Student: How does a binder grip a site made largely of exposed strands and loops, where backbone groups need hydrogen-bond partners and greasy side chains sit among polar ones? My target is an acyltransferase from Pseudoalteromonas.

Target sequence: MDSTSGAPFPNDVVKLTSAKRPNFDTGKIVIGNNACLQGTCIVAYESVCIGNNALFGSNVVIMDCDGHTLQHRFNEDEVARLSVRPVVIGDDVWVGYGAIILKGVTIGDNAVIGAGSVVHCDVPSGGVVAGNPAKLIKRHS

Starting minibinder, 77 residues: SPARLSLEAIPEVELRLPDGRIERFTLDVDPKGMTLQELADEIRRRTRKRLRKRGYDPSKVEAQVILEGGIEIKLDL

Tutor: Every structure and binding effect here is computed, so however reasonable it seems, none is a measurement. In the starting model, the binder's N-terminal loop pairs with the backbone of target Asp12, Val14 and Leu37, and its fourth strand pairs with target Ile29 and Ile31. Binder Leu36, in the first helix, rests against target Leu37.

Student: How would you categorise I71Y/E72G: affinity-enhancing, affinity-reducing or affinity-neutral?

Tutor: Strongly affinity-reducing, by prediction. In the fourth strand, Ile71 lies against target Leu16 and Ile29, while Glu72 forms a salt bridge with target Lys28. The variant has no reliable pose. Tyrosine may crowd the hydrophobic patch, and glycine removes the charge and may loosen the strand, but their effects can't be separated.

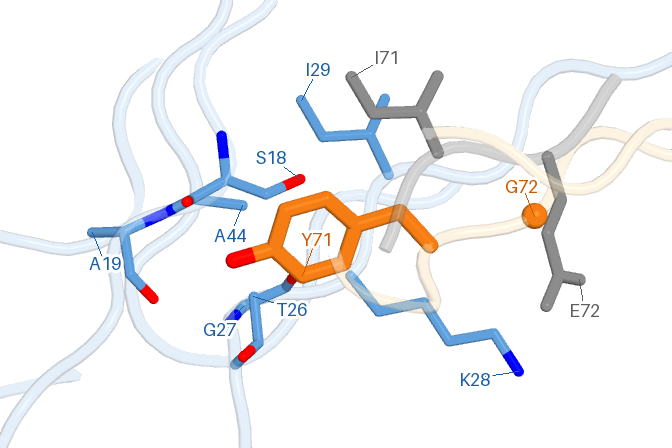
I71Y/E72G is overlaid on the earlier pose near target Lys28 and Ile29, with old side chains gray, new ones orange and target residues blue. Dashes in these pictures mark polar contacts in a single prediction; the discussion ignores those that don't recur across predictions.

Student: Is A3L/K74Y/L75P neutral as far as binding goes?

Tutor: No, it's predicted to be very detrimental. Binder Ala3 nestles among target Asp12, Val13 and Gln38, and binder Lys74 pairs with the backbone of target Ile31. No convincing complex emerges afterwards. Leucine may be too big at position 3, or proline may distort the loop leaving the strand.

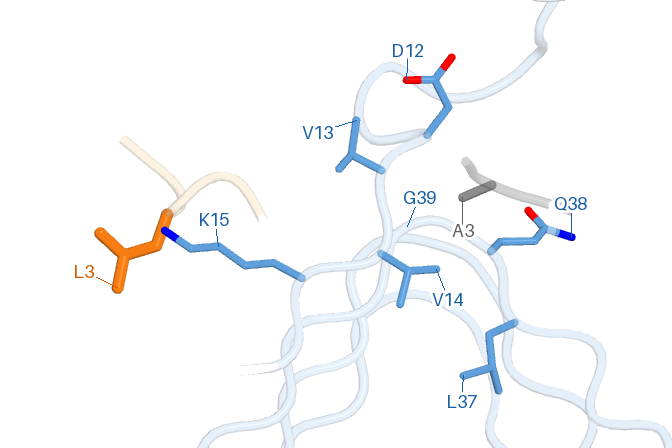
A3L is overlaid on the earlier pose beside target Asp12, Val13 and Gln38.

Student: Give me a call on L5F/L36V/Q37M: keep, cut or indifferent?

Tutor: Cut; predicted binding worsens. Binder Leu5 and Leu36 cover target Val14 and Leu37 respectively, while binder Gln37 only grazes the surface. The replacements are all hydrophobic, so shape may be the trouble, though the variant's placement is too uncertain to tell.

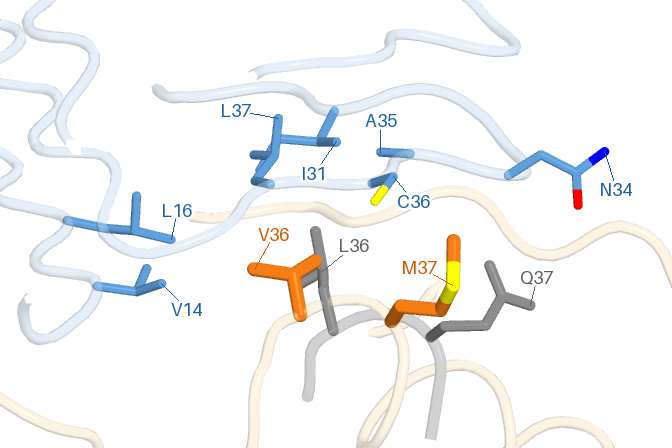
L36V/Q37M appears with target Asn34, Ala35 and Leu37.

Student: Following L75V/D76H, how does the binder compare with the starting one?

Tutor: It's predicted to bind better, and becomes the working design. In the binder's C-terminal loop, position 75 skims target Asn33 either way. His76 keeps aspartate's packing and backbone hydrogen bond to that asparagine, but lacks its other hydrogen bond in this model. These contacts don't explain the gain.

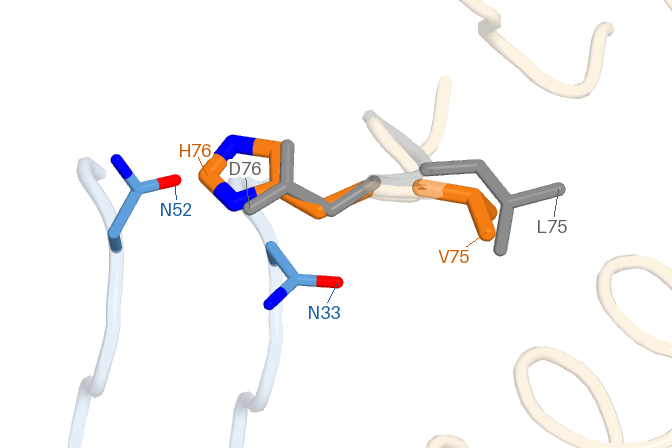
L75V/D76H is shown beside target Asn33 and Asn52.

Student: If I drop S6V/G70S from the panel, do I miss a better binder?

Tutor: No, drop it; computed binding declines sharply. Binder Ser6 and Gly70 make backbone hydrogen bonds to target Val14 and Ile29 respectively. Both paired segments change at once, which might disturb their alignment, but there is no dependable pose to reveal a cause.

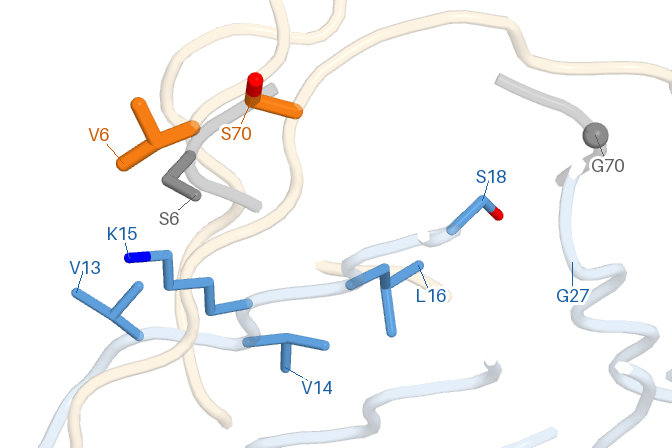
S6V/G70S is overlaid on the earlier pose near target Val13, Val14, Lys15 and Ser18.

Student: Which category fits R4L/L36I: enhancing, reducing or neutral?

Tutor: Affinity-reducing, in the prediction. Binder Arg4 pairs with the backbones of target Asp12 and Val14, whereas leucine retains only the Val14 bond. Binder Ile36 still meets target Leu37. The lost bond may matter, as may placing a beta-branched residue, one that forks next to the backbone, in the helix.

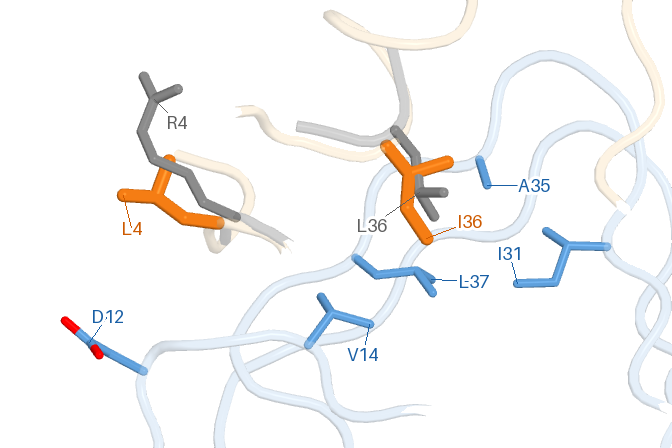
R4L/L36I appears with target Asp12, Val14 and Leu37.

Student: Is S6V/L39F/V75L a neutral change?

Tutor: No, it's predicted to be beneficial. Binder Val6 keeps the backbone bond to target Val14 and adds packing against target Val13 and Lys15, plausibly because valine suits extended chains and offers more nonpolar surface. Binder Lys74 also gains contact with target Val30. Phe39 in the helix has no persistent target contact, and position 75 returns to leucine. No substitution earns sole credit, and all three carry forward with His76.

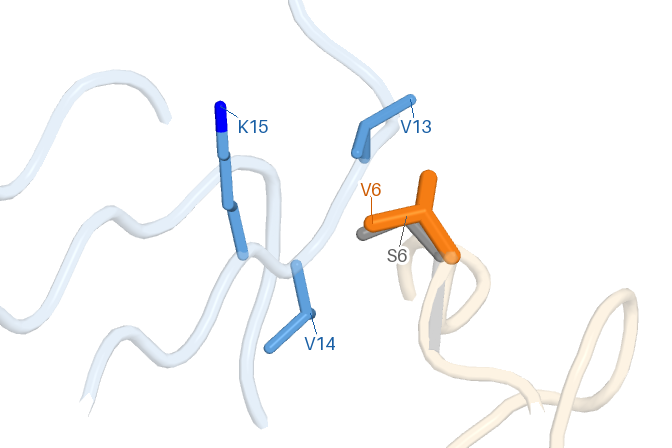
S6V is shown against target Val13, Val14 and Lys15.

Student: Keep, cut or indifferent on I73L/H76Y?

Tutor: Cut; modelled binding worsens. Binder Leu73 gains packing on target Ile31, and Tyr76 reaches target Asn52. However, a hydrogen bond that His76 makes to target Asn33 in the current working design disappears, as does binder Lys74's backbone bond to it. The new contacts apparently don't repay a looser hold on Asn33.

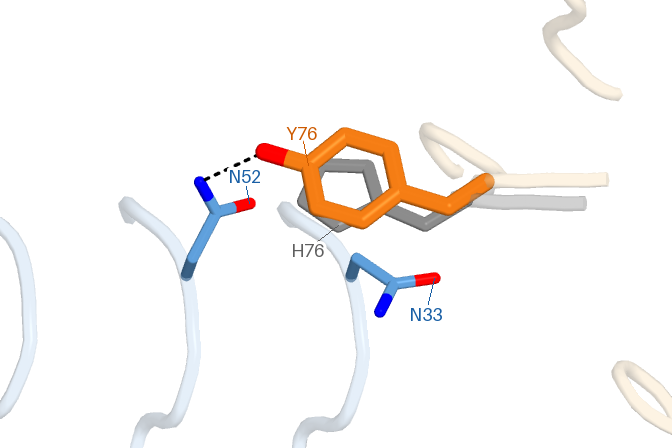
H76Y appears beside target Asn33 and Asn52.

Student: How does L36W/K74M compare with the working design?

Tutor: It's expected to bind far worse. Binder Leu36 fits against target Ile31, Ala35 and Leu37, while Lys74 lies across target Val30 and Gly32. The variant can't be placed with confidence. Tryptophan may overfill leucine's space, though losing the lysine could contribute.

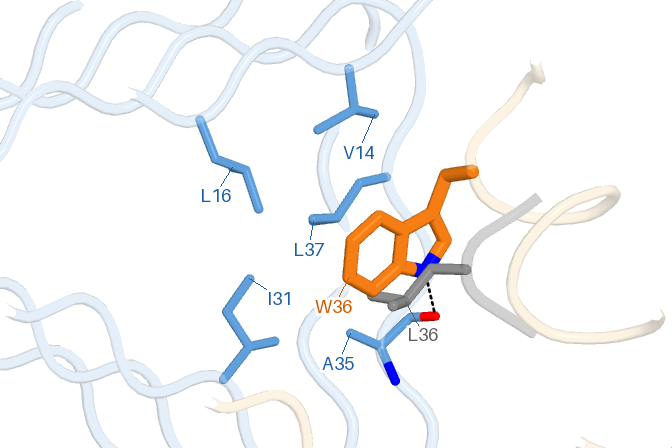
L36W is shown among target Ile31, Ala35 and Leu37.

Student: If I drop Q64I/G70S, do I miss a better binder?

Tutor: Yes, keep it; it's predicted to bind better, and both substitutions join the working design. Binder Ser70 preserves the backbone bond to target Ile29 and adds a hydrogen bond to target Ser18, using a hydroxyl that glycine lacks. Ile64, in the third strand, makes no lasting target contact but might stabilise the binder's sheet. Val6 and Ser70 now coexist despite faring badly as a pair earlier, so their effect seems to depend on the surrounding sequence.

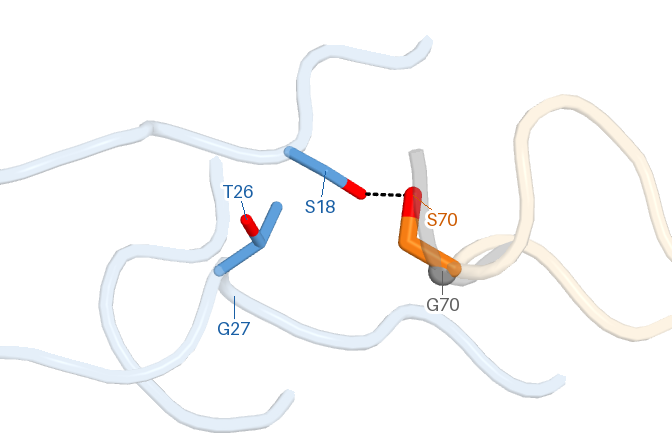
G70S appears near target Ser18, Thr26 and Gly27.

Student: How would you categorise P2A/L36E?

Tutor: As greatly reducing predicted affinity. Binder Pro2 only brushes the target, whereas Leu36 covers target Ala35 and Leu37. Burying a carboxylate against those nonpolar groups is the likelier problem, although no trustworthy pose supports that inference.

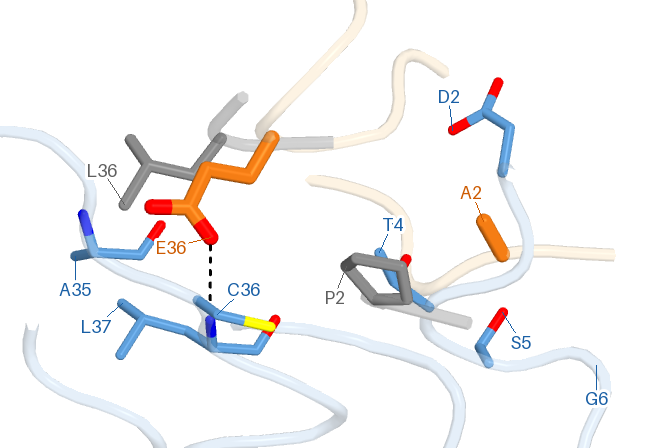
P2A/L36E is shown with target Ala35, Cys36 and Leu37.

Student: Is A3T/L36F neutral for binding?

Tutor: No, it's computed to be highly detrimental. Binder Thr3 hydrogen-bonds to target Asp12 but gives up alanine's packing on target Val13 and Gln38 and its backbone bond to target Leu37. Phe36 additionally reaches target Val14, yet binder Lys74 loses its backbone bond to target Asn33. Larger side chains may be prying the backbones apart.

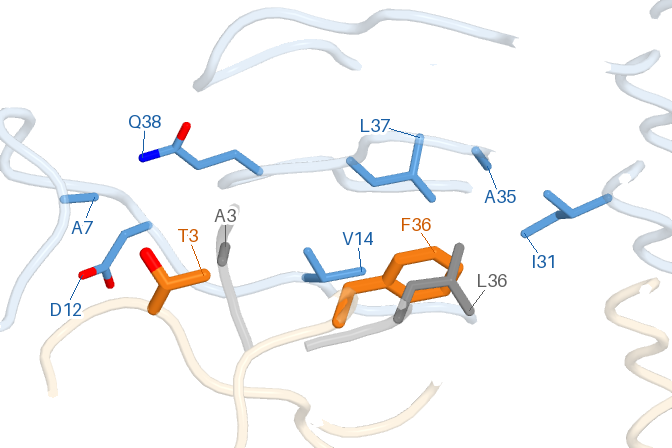
A3T/L36F appears with target Asp12, Val14, Leu37 and Gln38.

Student: What's your call on A3H/R44L/I73L?

Tutor: Cut; predicted binding falls steeply. Binder His3 finds the backbone of target Gly39 but loses target Val13 and the bond to target Leu37, again suggesting a cramped spot. In the helix, Leu44 can't replace Arg44's hydrogen bond to target Asn33. Leu73 gains packing on target Ile31, while binder Leu36 and Lys74 each lose some.

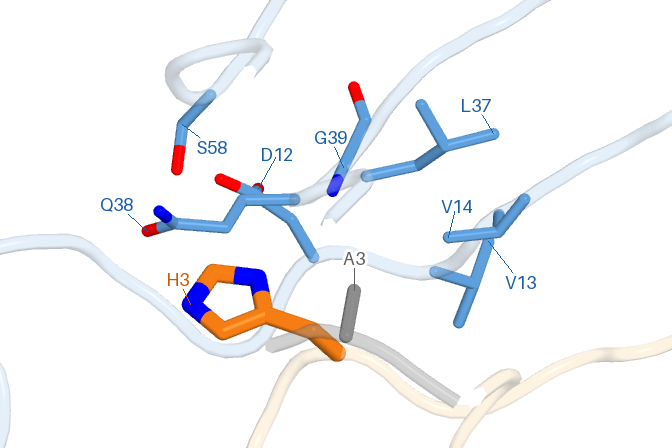
A3H is shown near target Asp12, Gln38 and Gly39.

Student: Following R44Q/K74D, how does binding compare?

Tutor: It's predicted to be much worse than in the working design. Binder Arg44 hydrogen-bonds to target Asn33, and Lys74 spans target Val30 and Gly32 while pairing with target Ile31 and Asn33. The variant finds no clear binding position. Aspartate is short and a poor strand former, so it may undermine both packing and pairing, and glutamine may not reach as arginine does.

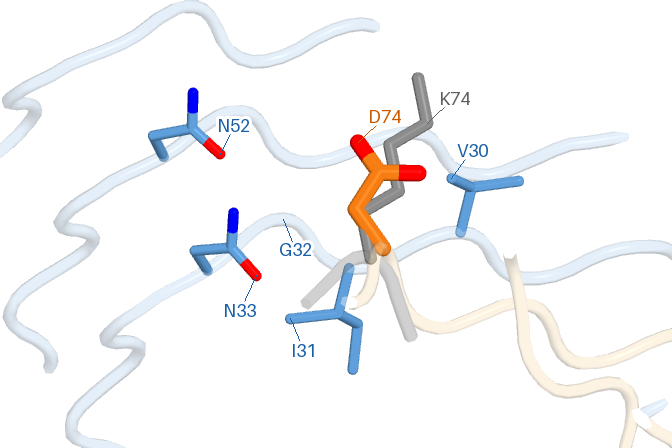
K74D appears alongside target Val30, Ile31, Gly32 and Asn33.

Student: Would dropping P2I/L5K mean missing a better binder?

Tutor: No, drop it; expected binding declines greatly. Binder Lys5 loses leucine's contact with target Val14, and the binder shifts. Ile2 meets target Ala19, but Ala3 leaves its niche. A charged side chain probably suits the valine surface poorly, unseating the loop.

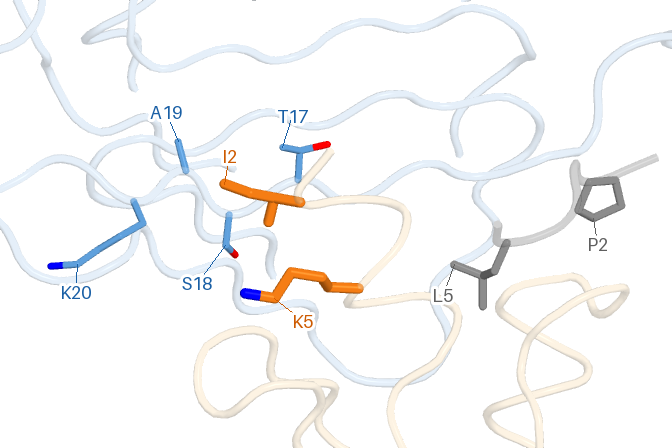
P2I/L5K is shown near target Ser18, Ala19 and Lys20, with the old binder overlaid on the new pose.

Student: Is L5D/L36F enhancing, reducing or neutral?

Tutor: Strongly affinity-reducing, as modelled. Binder Asp5 leaves target Val14 and scarcely reaches target Lys15. Phe36 retains contact with target Ala35 and Leu37, but the pose moves and binder Ala3 again loses its packing. Seeing this with either charge at position 5 suggests a need for hydrophobicity, though neither substitution appears alone.

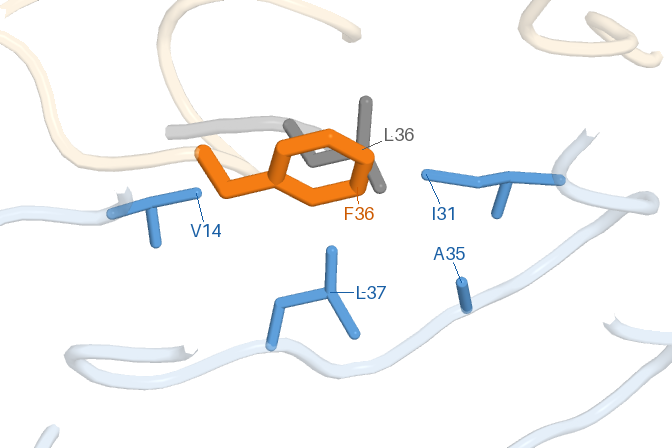
L36F appears among target Val14, Ile31, Ala35 and Leu37.

Student: Which design comes out best overall?

Tutor: The one carrying S6V/L39F/Q64I/G70S/D76H. It's predicted to bind far better than the start, with a confidently modelled interface.

Its sequence: SPARLVLEAIPEVELRLPDGRIERFTLDVDPKGMTLQEFADEIRRRTRKRLRKRGYDPSKVEAIVILEGSIEIKLHL

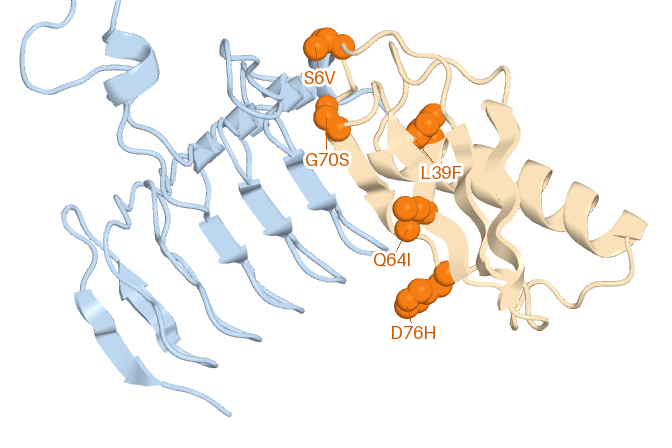
The whole final complex shows the target in pale blue and the binder in pale orange, with side chains that differ from the start as orange spheres.

Student: So what does this target want from a binder?

Tutor: The predictions favor backbone pairing through the binder's N-terminal loop and fourth strand, supported by closely fitting side chains. In the loop, that means small Ala3 and aliphatic Leu5 and Val6 around target Val13 and Val14. In the helix, it means Leu36 against target Leu37. Along the strand, they favor a small hydroxyl at 70 for target Ser18, hydrophobic Ile71, acidic Glu72 opposite target Lys28, and long Lys74 across target Val30. Binder Arg44 and His76 supply polar partners for target Asn33.

They disfavor designs with bulk at binder position 3, charge at 5 or 36, a reshaped side chain at 36, or strand-disrupting residues from 72 to 75. Because the substitutions come in groups, each preference is an inference, but designs that trade backbone hydrogen bonds for extra side-chain contacts are repeatedly predicted to bind worse.